# An antibody Fv against ribosomal protein uL24

A glutamate on a loop of bacterial large ribosomal subunit protein uL24 sits where both chains of this antibody Fv meet the target, hydrogen-bonded to a tyrosine from each. Around it, strands offer exposed backbone, lysines and hydrophobic side chains.

Target sequence: MKTKIKTGDLVKVISGGKDIKGKTGKVLEVLRQGERWRVRVEGLRIVKKHIKPQRNPKHPEGGIIEGAGSIPISNVMLLPEKLGRPVRTGASFTSDGKKQRVARGKNLKAEQV

Starting design: VH: DVQLQESGPSLVKPSQTLSLTCSVTGDSIRYGYWSWIRKFPGNRLEYMGYVNNDGDAYYNPSLKSRISITRDTSKNQYYLDLNSVTTEDTATYYCANNSGSYWGQGTLVTVSA VL: DIVLTQSPATLSVTPGNSVSLSCRASQSVNIFVHWYQQKSHESPRLLIKYANRRESGIPSRFRGRGRGTRFRLSINSVETEDFGMYFCQQTLYRPYTFGGGTKLEIK

A model of the two together, with the target as the first chain:
Amino acid sequence: MKTKIKTGDLVKVISGGKDIKGKTGKVLEVLRQGERWRVRVEGLRIVKKHIKPQRNPKHPEGGIIEGAGSIPISNVMLLPEKLGRPVRTGASFTSDGKKQRVARGKNLKAEQV
Amino acid sequence: DVQLQESGPSLVKPSQTLSLTCSVTGDSIRYGYWSWIRKFPGNRLEYMGYVNNDGDAYYNPSLKSRISITRDTSKNQYYLDLNSVTTEDTATYYCANNSGSYWGQGTLVTVSA
Amino acid sequence: DIVLTQSPATLSVTPGNSVSLSCRASQSVNIFVHWYQQKSHESPRLLIKYANRRESGIPSRFRGRGRGTRFRLSINSVETEDFGMYFCQQTLYRPYTFGGGTKLEIK
């Protein structure tokens, strides 16, 4: 499905709860929930999972792993590494018709992000 | 071209603190995530943790409260401190960026009396 | 921790033949598996990220596949520079973990 945010993107939280607003992180998953899109962002809304000691002899140790809870996609903006700031995105097309994601905004040239 | 280089002692005594520096050239560490990874004898790799573009750190729970990862954006360096080392901390230590596209050369640290 | 089991531990191949390396996760890691090559006396080199996305500069003979718990790295027509260690890594859950590696060696 078509969203402006992809798995693996670095994003900044621009709205929502005060505990996460302004924080940044890597997008782990992009989720669709009806007409709404949500994202899981590493390090935000941490969800801990207990891994039971394994019956398989190769995995005798249990432990705690950390995942991320979801937040609305509208609460984040793309933070392209090379630009160092949050940007809005748009689409542009190459001369051969391929769609590419580009940065949009004040004082920005549209460049692929 | 982005380059990372580890520096620090090659020999550390048990119970001391292992301190390493990663010097980064060709990119600014104030953006993105910057990691420490170590490789034990026998080819076992362990992800130790990272410091992100907000200056926040994540640490592998296996290292408990022994580990600290910090940065100095003015020197474009980030650091590993590992307290209370034992011979089990003998390994080759690597610094690397978040995506894994750039790694330092690695530095062997031996913990021995 | 999520355990990544790589098989085989050692794979002997004649240059020109094709191989497939396996990485199995102890629970689903979606597409969050990355493949590294490490030659003797070198640092790890990223080959494939997010299961099937080849890193820039990596030859097309390297292909990644998989989702969930089962992942493979294929090398079509192995070249002499391909010999070395191969590691998979998962980054969906913290702590990130690596597989134990597969050694690719000349037959």
């Amino acid at each position: 499905m078509k969203t402006k945010i992809k798995t693996g993107d670095l994003v900044k939280v621009i709205s929502g709860g005060k505990d996460i607003k302004g924080k940044t992180g890597k997008v782990l998953e992009v989720l669709r929930q009806g007409e709404r899109w949500r994202v899981r962002v590493e390090g935000l809304r941490i969800v801990k999972k207990h891994i039971k000691p394994q019956r398989n002899p190769k995995h005798p140790e249990g432990g705690i792993i950390e995942g991320a809870g979801s937040i609305p996609i509208s609460n984040v903006m793309l933070l392209p590494e090379k630009l160092g700031r949050p940007v809005r995105t748009g689409a542009s097309f190459t001369s051969d018709g391929k769609k590419q994601r580009v940065a949009r905004g004040k004082n920005l040239k549209a460049e692929q992000v | 071209d982005v380059q990372l280089q580890e520096s620090g002692p090659s020999l550390v005594k048990p119970s001391q603190t292992l301190s390493l520096t990663c010097s980064v050239t060709g990119d600014s560490i104030r953006y993105g995530y910057w990691s420490w990874i170590r490789k034990f004898p026998g080819n076992r790799l362990e992800y130790m943790g990272y410091v992100n573009n907000d200056g926040d750190a994540y640490y592998n729970p296996s290292l408990k409260s022994r580990i600290s990862i910090t940065r100095d954006t003015s020197k474009n360096q980030y650091y590993l401190d590992l307290n209370s080392v034992t011979t089990e901390d003998t390994a080759t230590y690597y610094c690397a960026n978040n995506s894994g596209s750039y790694w330092g050369q690695g530095t062997l640290v031996t913990v021995s009396a | 921790d999520i355990v990544l089991t790589q098989s085989p531990a050692t794979l002997s191949v004649t240059p020109g033949n094709s191989v497939s390396l396996s990485c199995r996760a102890s629970q689903s890691v979606n597409i969050f598996v990355h493949w590294y090559q490490q030659k003797s006396h070198e640092s790890p080199r990223l080959l494939i990220k997010y299961a099937n996305r080849r890193e820039s500069g990596i030859p097309s003979r390297f292909r990644g596949r998989g989702r969930g718990t089962r992942f493979r790295l294929s090398i079509n027509s192995v070249e002499t520079e391909d010999f070395g260690m191969y590691f998979c890594q998962q980054t969906l859950y913290r702590p990130y973990t690596f597989g134990g590696g597969t050694k690719l060696e000349i037959k």

All structures and binding changes here are computed predictions, not observations. Binder residues carry VH or VL, unprefixed residues belong to the target, and numbering runs sequentially along each chain. Each variant is made from the incumbent, the best design so far.

## The E42 loop and the nearby strands

Variant 1 changes F to D at VL position 32 and R to K at VL position 94. VL F32 rests on T7 and L28, while VL R94 lies against E42 and holds E66 through a salt bridge and backbone pairing. Upon these changes, the complex is predicted to form far less readily. No reliable pose emerges, and neither change can be singled out.

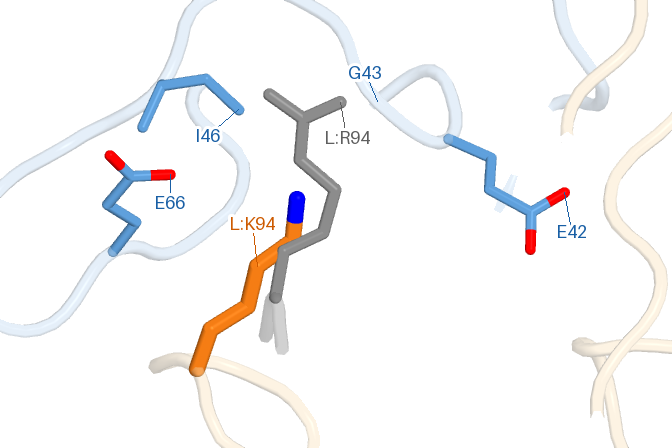
R to K at VL position 94 near E42, G43, I46 and E66, with the old side chain gray, the new one orange and target residues blue. The close-ups each come from a single predicted structure, whose polar contacts are dashed; a bond that most other predictions lack is treated as absent in the text.

Variant 2 changes Y to N at VL position 96, in CDR-L3, where the tyrosine touches and hydrogen-bonds to E42. In this binder, the change reduces predicted binding. The pose is uncertain, but asparagine is probably too short to reach the carboxylate.

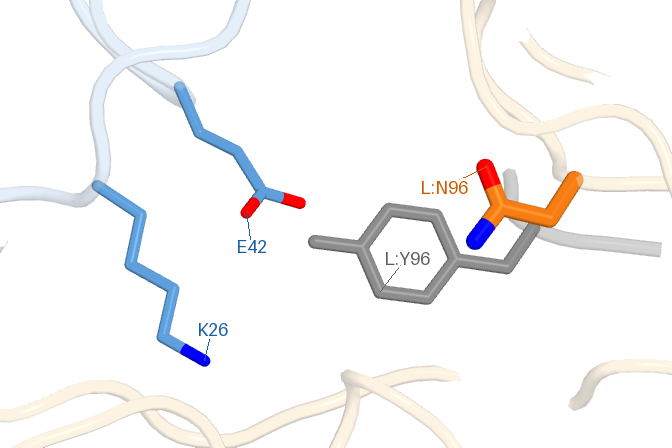
Y to N at VL position 96, with K26 and E42.

Variant 3 changes Y to M at VH position 33, in CDR-H1, where the tyrosine hydrogen-bonds to the T24 backbone. Its computed affinity is far lower than the incumbent's. There is no dependable structure, though methionine plausibly misses both the ring and the hydroxyl that suit an exposed strand.

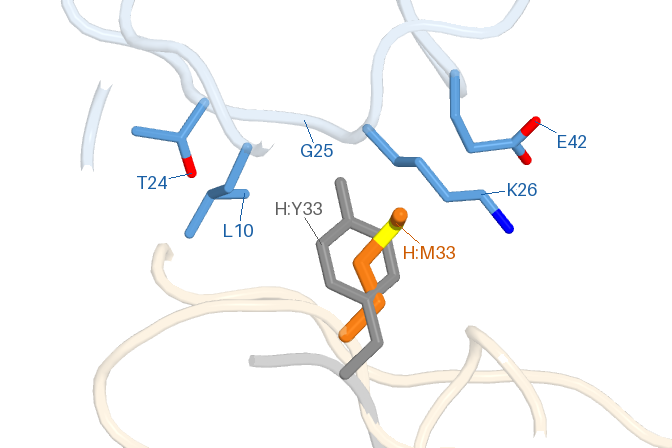
Y to M at VH position 33, with L10, T24, G25, K26 and E42.

Variant 4 changes D to T at VH position 54, in CDR-H2, where the aspartate also bonds to the T24 backbone. The change appears to impair modelled binding. The pose is unresolved; threonine may be a poorer hydrogen-bond acceptor here.

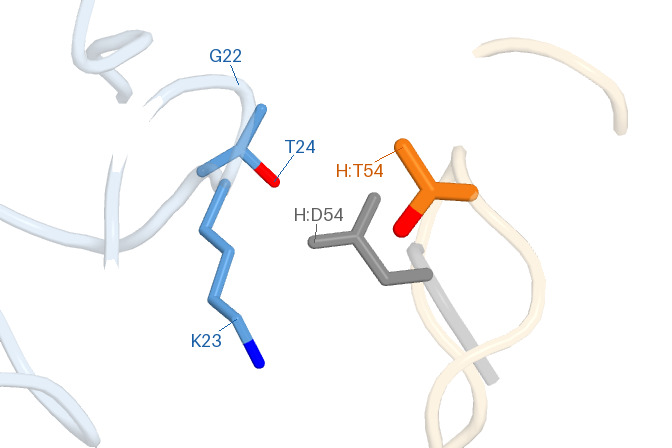
D to T at VH position 54, with G22, K23 and T24.

Variant 5, still built on the starting design, changes Y to V at VH position 31 and N to S at VH position 53. The old residues touch G84 and T24, respectively. Its predicted grip is tighter than before, and it becomes the incumbent. VH V31 reaches E81 as well as G84, and VH S53 stays on T24. VH Y33 settles against G25 and moves its hydrogen bond to the K26 backbone. Smaller side chains may let the loops seat better, though their separate contributions are unknown.

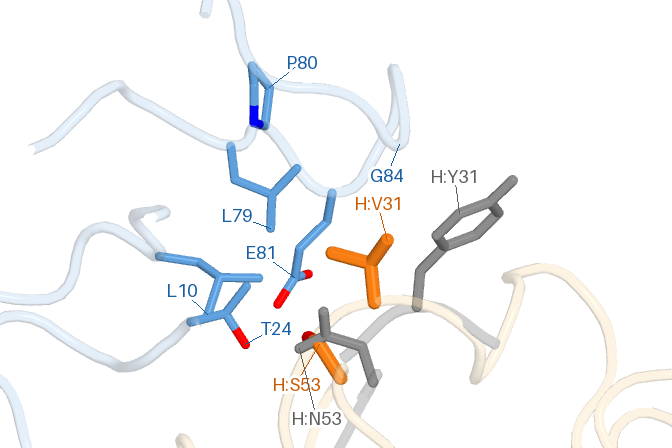
Y to V at VH position 31 and N to S at VH position 53, with L10, T24, L79, P80, E81 and G84.

Variant 6 changes Y to E at VH position 58 and R to H at VL position 94. VH Y58 only grazes E66, the salt-bridge partner of VL R94. With both changes, the complex is expected to form far less readily. No pose is trustworthy, but removing a positive charge and adding a negative one beside E66 is a plausible cause.

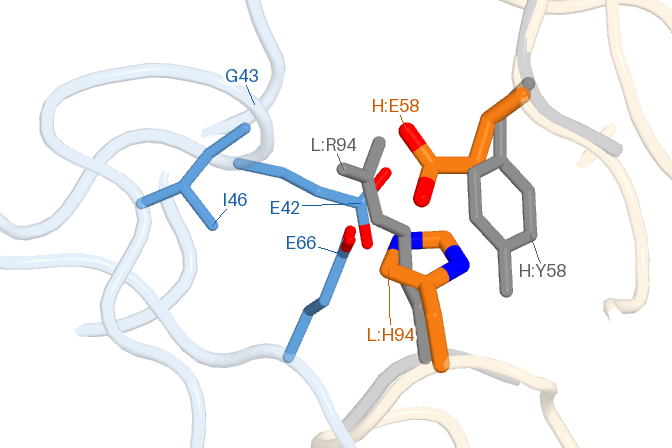
R to H at VL position 94 and Y to E at VH position 58, laid onto the earlier pose, with E42, G43, I46 and E66.

Variant 7 changes N to H at VH position 52, which brushes T24, and Y to R at VL position 96, which bonds to E42. Together they reduce predicted binding. VH H52 hydrogen-bonds to T24 and VL R96 forms a salt bridge with E42, but VH V31 leaves E81 and G84, and VH Y33 leaves L10. The lost packing may outweigh the polar gains.

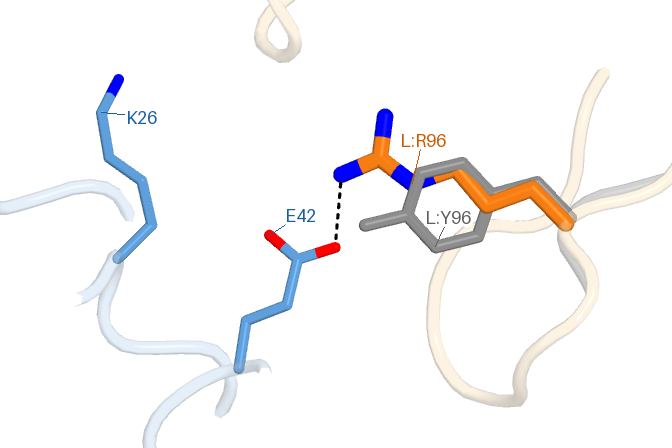
Y to R at VL position 96, with K26 and E42.

## The E81 helix and the VL contacts

Variant 8 changes G to P at VH position 32, in CDR-H1, where glycine scarcely reaches L10 and E81. Its modelled affinity is higher than the incumbent's, so the proline is carried forward. The pose shifts, and the ring nestles against L10, L79 and E81. VH N97 gains a hydrogen bond to E81, and VH Y33 bonds to T24 again. Proline likely fills empty space and may stiffen the loop.

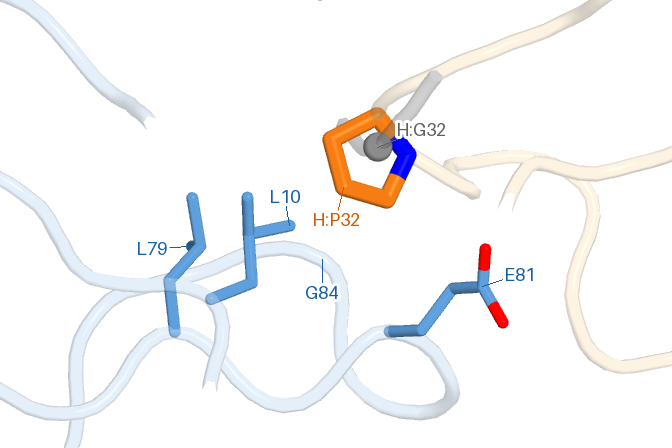
G to P at VH position 32, the old binder laid onto the new pose, with L10, L79, E81 and G84.

Variant 9 changes V to Y at VH position 31 and N to H at VH position 97, in CDR-H3. Both old residues touch E81, and the asparagine hydrogen-bonds to it. The pair appears to impair computed binding. VH Y31 contacts L10 and E81, while VH H97 touches E81 without the bond. The backbones of VH N98 and VH S99 also release E81, suggesting that added bulk disturbs the fit.

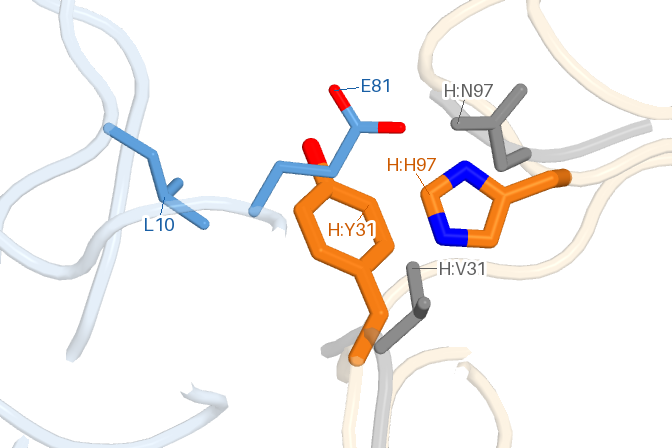
V to Y at VH position 31 and N to H at VH position 97, with L10 and E81.

Variant 10 changes N to Y at VH position 97, bonded to E81, and R to Y at VL position 94, which in this pose leans on E42. Its predicted grip is far looser than before. The binder cannot be placed with confidence; either ring could fit poorly beside a glutamate.

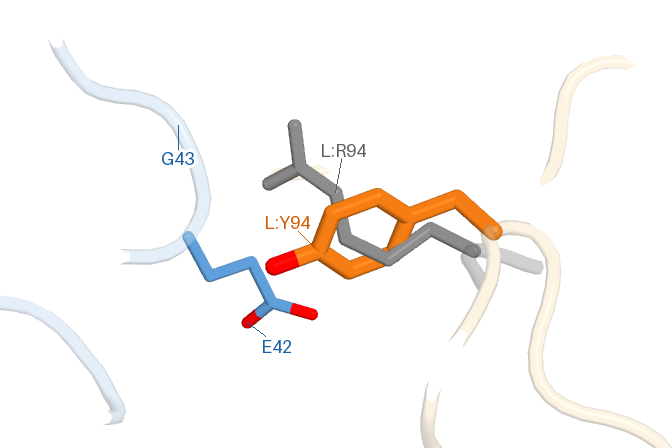
R to Y at VL position 94, laid onto the earlier pose, with E42 and G43.

Variant 11 changes Q to Y at VL position 27, a CDR-L1 site with no lasting target contact. Upon this change, the modelled complex forms less readily. The tyrosine finds I51 and I65, but the pose shifts: VH P32 leaves L79 and E81, and VH N97 loses its bond to E81. A new contact at one edge seems to cost contacts at the other.

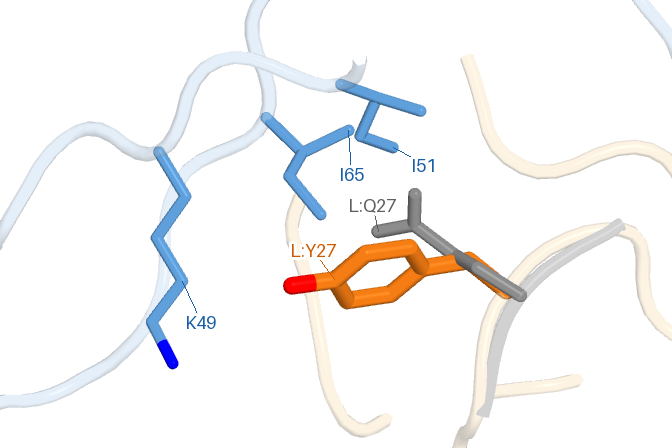
Q to Y at VL position 27, the old binder laid onto the new pose, with K49, I51 and I65.

Variant 12 changes N to R at VH position 97, bonded to E81, and T to Y at VL position 91, which hydrogen-bonds to K26 through side chain and backbone. In this binder, the pair greatly reduces predicted binding. In a shifted pose, VH R97 forms a salt bridge with E81, but VH V31, VH P32 and VH N98 lose contacts there. VL Y91 merely rests on K26. Larger side chains probably disrupt a close polar fit at either site or both.

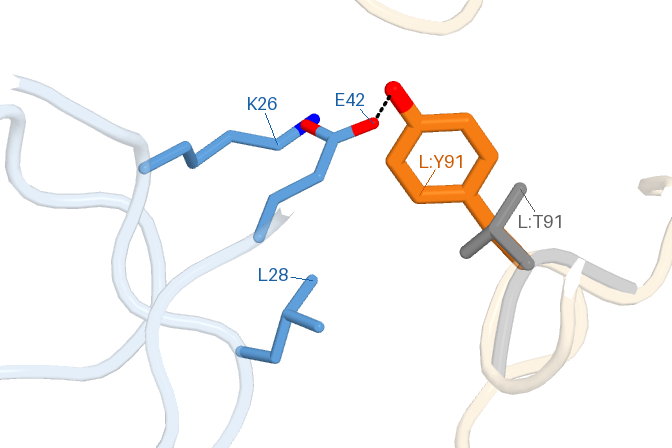
T to Y at VL position 91, the old binder laid onto the new pose, with K26, L28 and E42.

Variant 13 changes S to W at VH position 28, which has no consistent contact with the target. Its computed affinity is about the same as the incumbent's, and serine stays. The tryptophan lies against E81 and K82, a charged surface that perhaps offers an aromatic ring little.

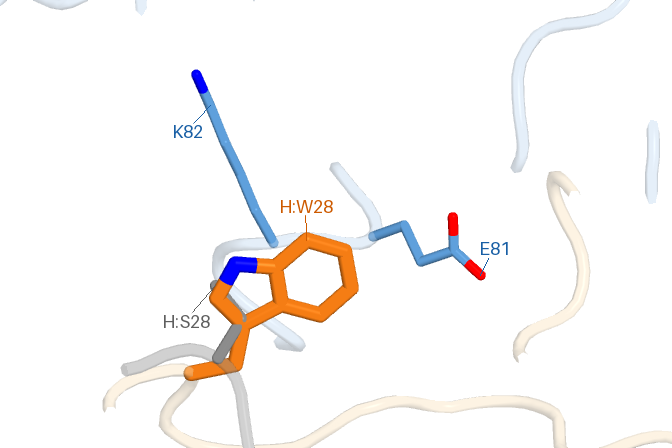
S to W at VH position 28, with E81 and K82.

## The L28 strand and the CDR-L3 face

Variant 14 changes F to N at VL position 32, where the ring now touches T7, K26 and L28. The change appears to improve predicted binding, and this variant becomes the incumbent. The asparagine hydrogen-bonds to the L28 backbone. The pose shifts, bringing VH Y33 and VH Y50 against E42, while VH P32 leaves L79. A small neutral amide may suit the exposed backbone better than a ring does.

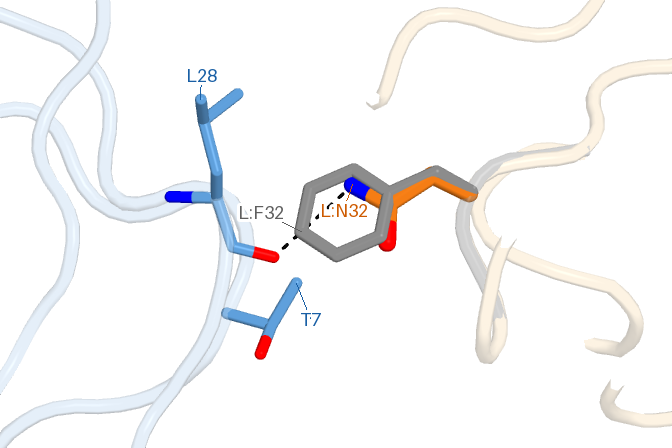
F to N at VL position 32, the old binder laid onto the new pose, with T7 and L28.

Variant 15 changes D to T at VH position 54, bonded to the T24 backbone, and N to D at VH position 98, which skims K26 and E42. Its modelled grip is hardly tighter or looser than before, and neither change is kept. VH T54 loses steady contact, while VH D98 forms a salt bridge with K26 but sits near the like-charged E81. Since the threonine alone is unfavorable in variant 4, gains and losses may cancel here.

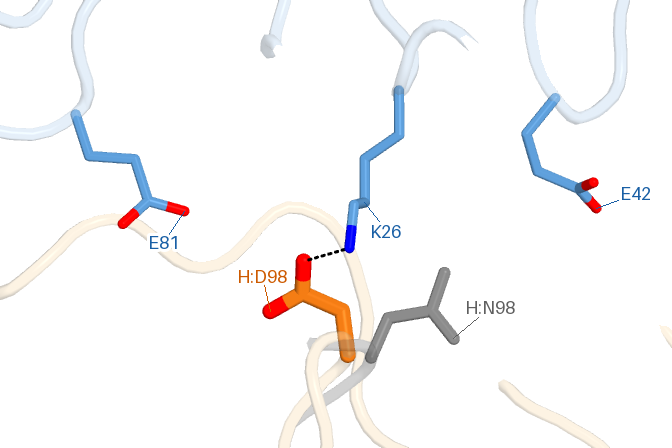
N to D at VH position 98, with K26, E42 and E81.

Variant 16 changes Y to K at VL position 96, where tyrosine still bonds to E42. The complex is predicted to form about as readily, so the incumbent stands. Lysine makes a salt bridge with E42, while VH S53 and VH D54 lose their bonds to T24. A charge pair can apparently stand in for the tyrosine without net gain.

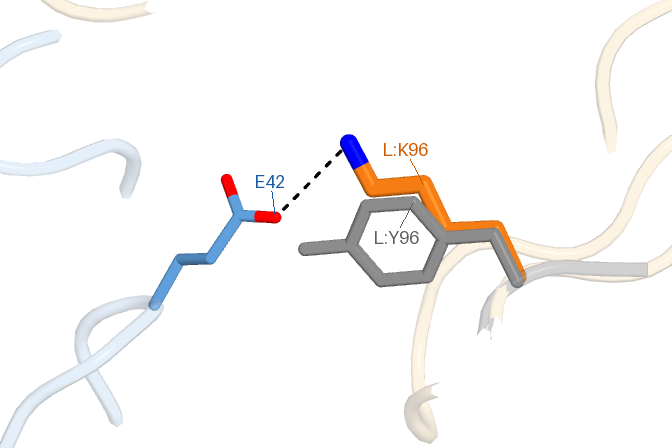
Y to K at VL position 96, with E42.

Variant 17 changes Y to F at VL position 93, which hydrogen-bonds to K49 and lies against K49, I65 and G67. The change does not appreciably alter computed binding and is not kept. Phenylalanine retains I65 and G67 but gives up K49, suggesting that the ring matters more than the hydroxyl.

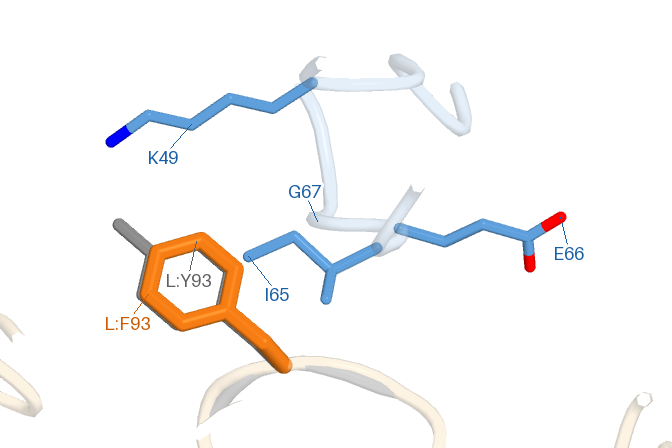
Y to F at VL position 93, with K49, I65, E66 and G67.

## The whole interface

The best design is variant 14, predicted to bind far better than the start. It carries Y to V at VH position 31, G to P at VH position 32, N to S at VH position 53 and F to N at VL position 32.

Final design: VH: DVQLQESGPSLVKPSQTLSLTCSVTGDSIRVPYWSWIRKFPGNRLEYMGYVNSDGDAYYNPSLKSRISITRDTSKNQYYLDLNSVTTEDTATYYCANNSGSYWGQGTLVTVSA VL: DIVLTQSPATLSVTPGNSVSLSCRASQSVNINVHWYQQKSHESPRLLIKYANRRESGIPSRFRGRGRGTRFRLSINSVETEDFGMYFCQQTLYRPYTFGGGTKLEIK

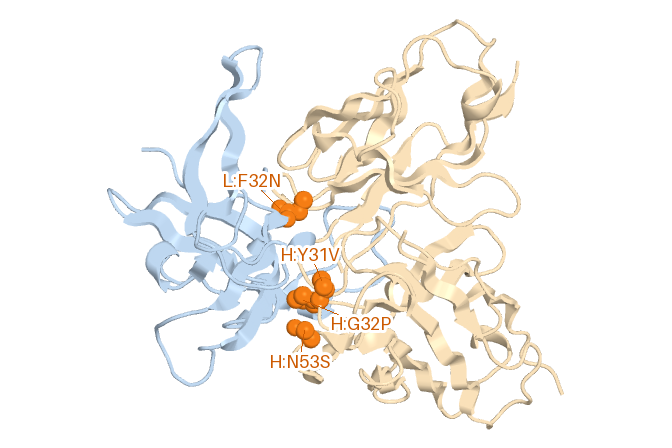
The final complex, with the target pale blue, the binder pale orange and side chains that differ from the start as orange spheres.

The predictions favor a binder that surrounds E42 with tyrosines, at VH 33, VH 50 and VL 96, although lysine is tolerated at the last. Along the strand from K23 to L28, they favor short polar side chains: VH D56 for K23, VH S53 and VH D54 for T24, and VL N32 for the L28 backbone. Near L10 they favor proline at VH 32, beside a valine at VH 31 whose benefit is never isolated. I65 and G67 suit an aromatic ring at VL 93, and E66 suits arginine at VL 94.

The predictions argue against methionine at VH 33, asparagine at VL 96 and tyrosine at VL 27. Every variant that replaces VL R94 or enlarges VH N97 also fares worse, though always alongside another change. Across the site, they favor compact side chains that refine the fit over large ones that add a contact while dislodging others.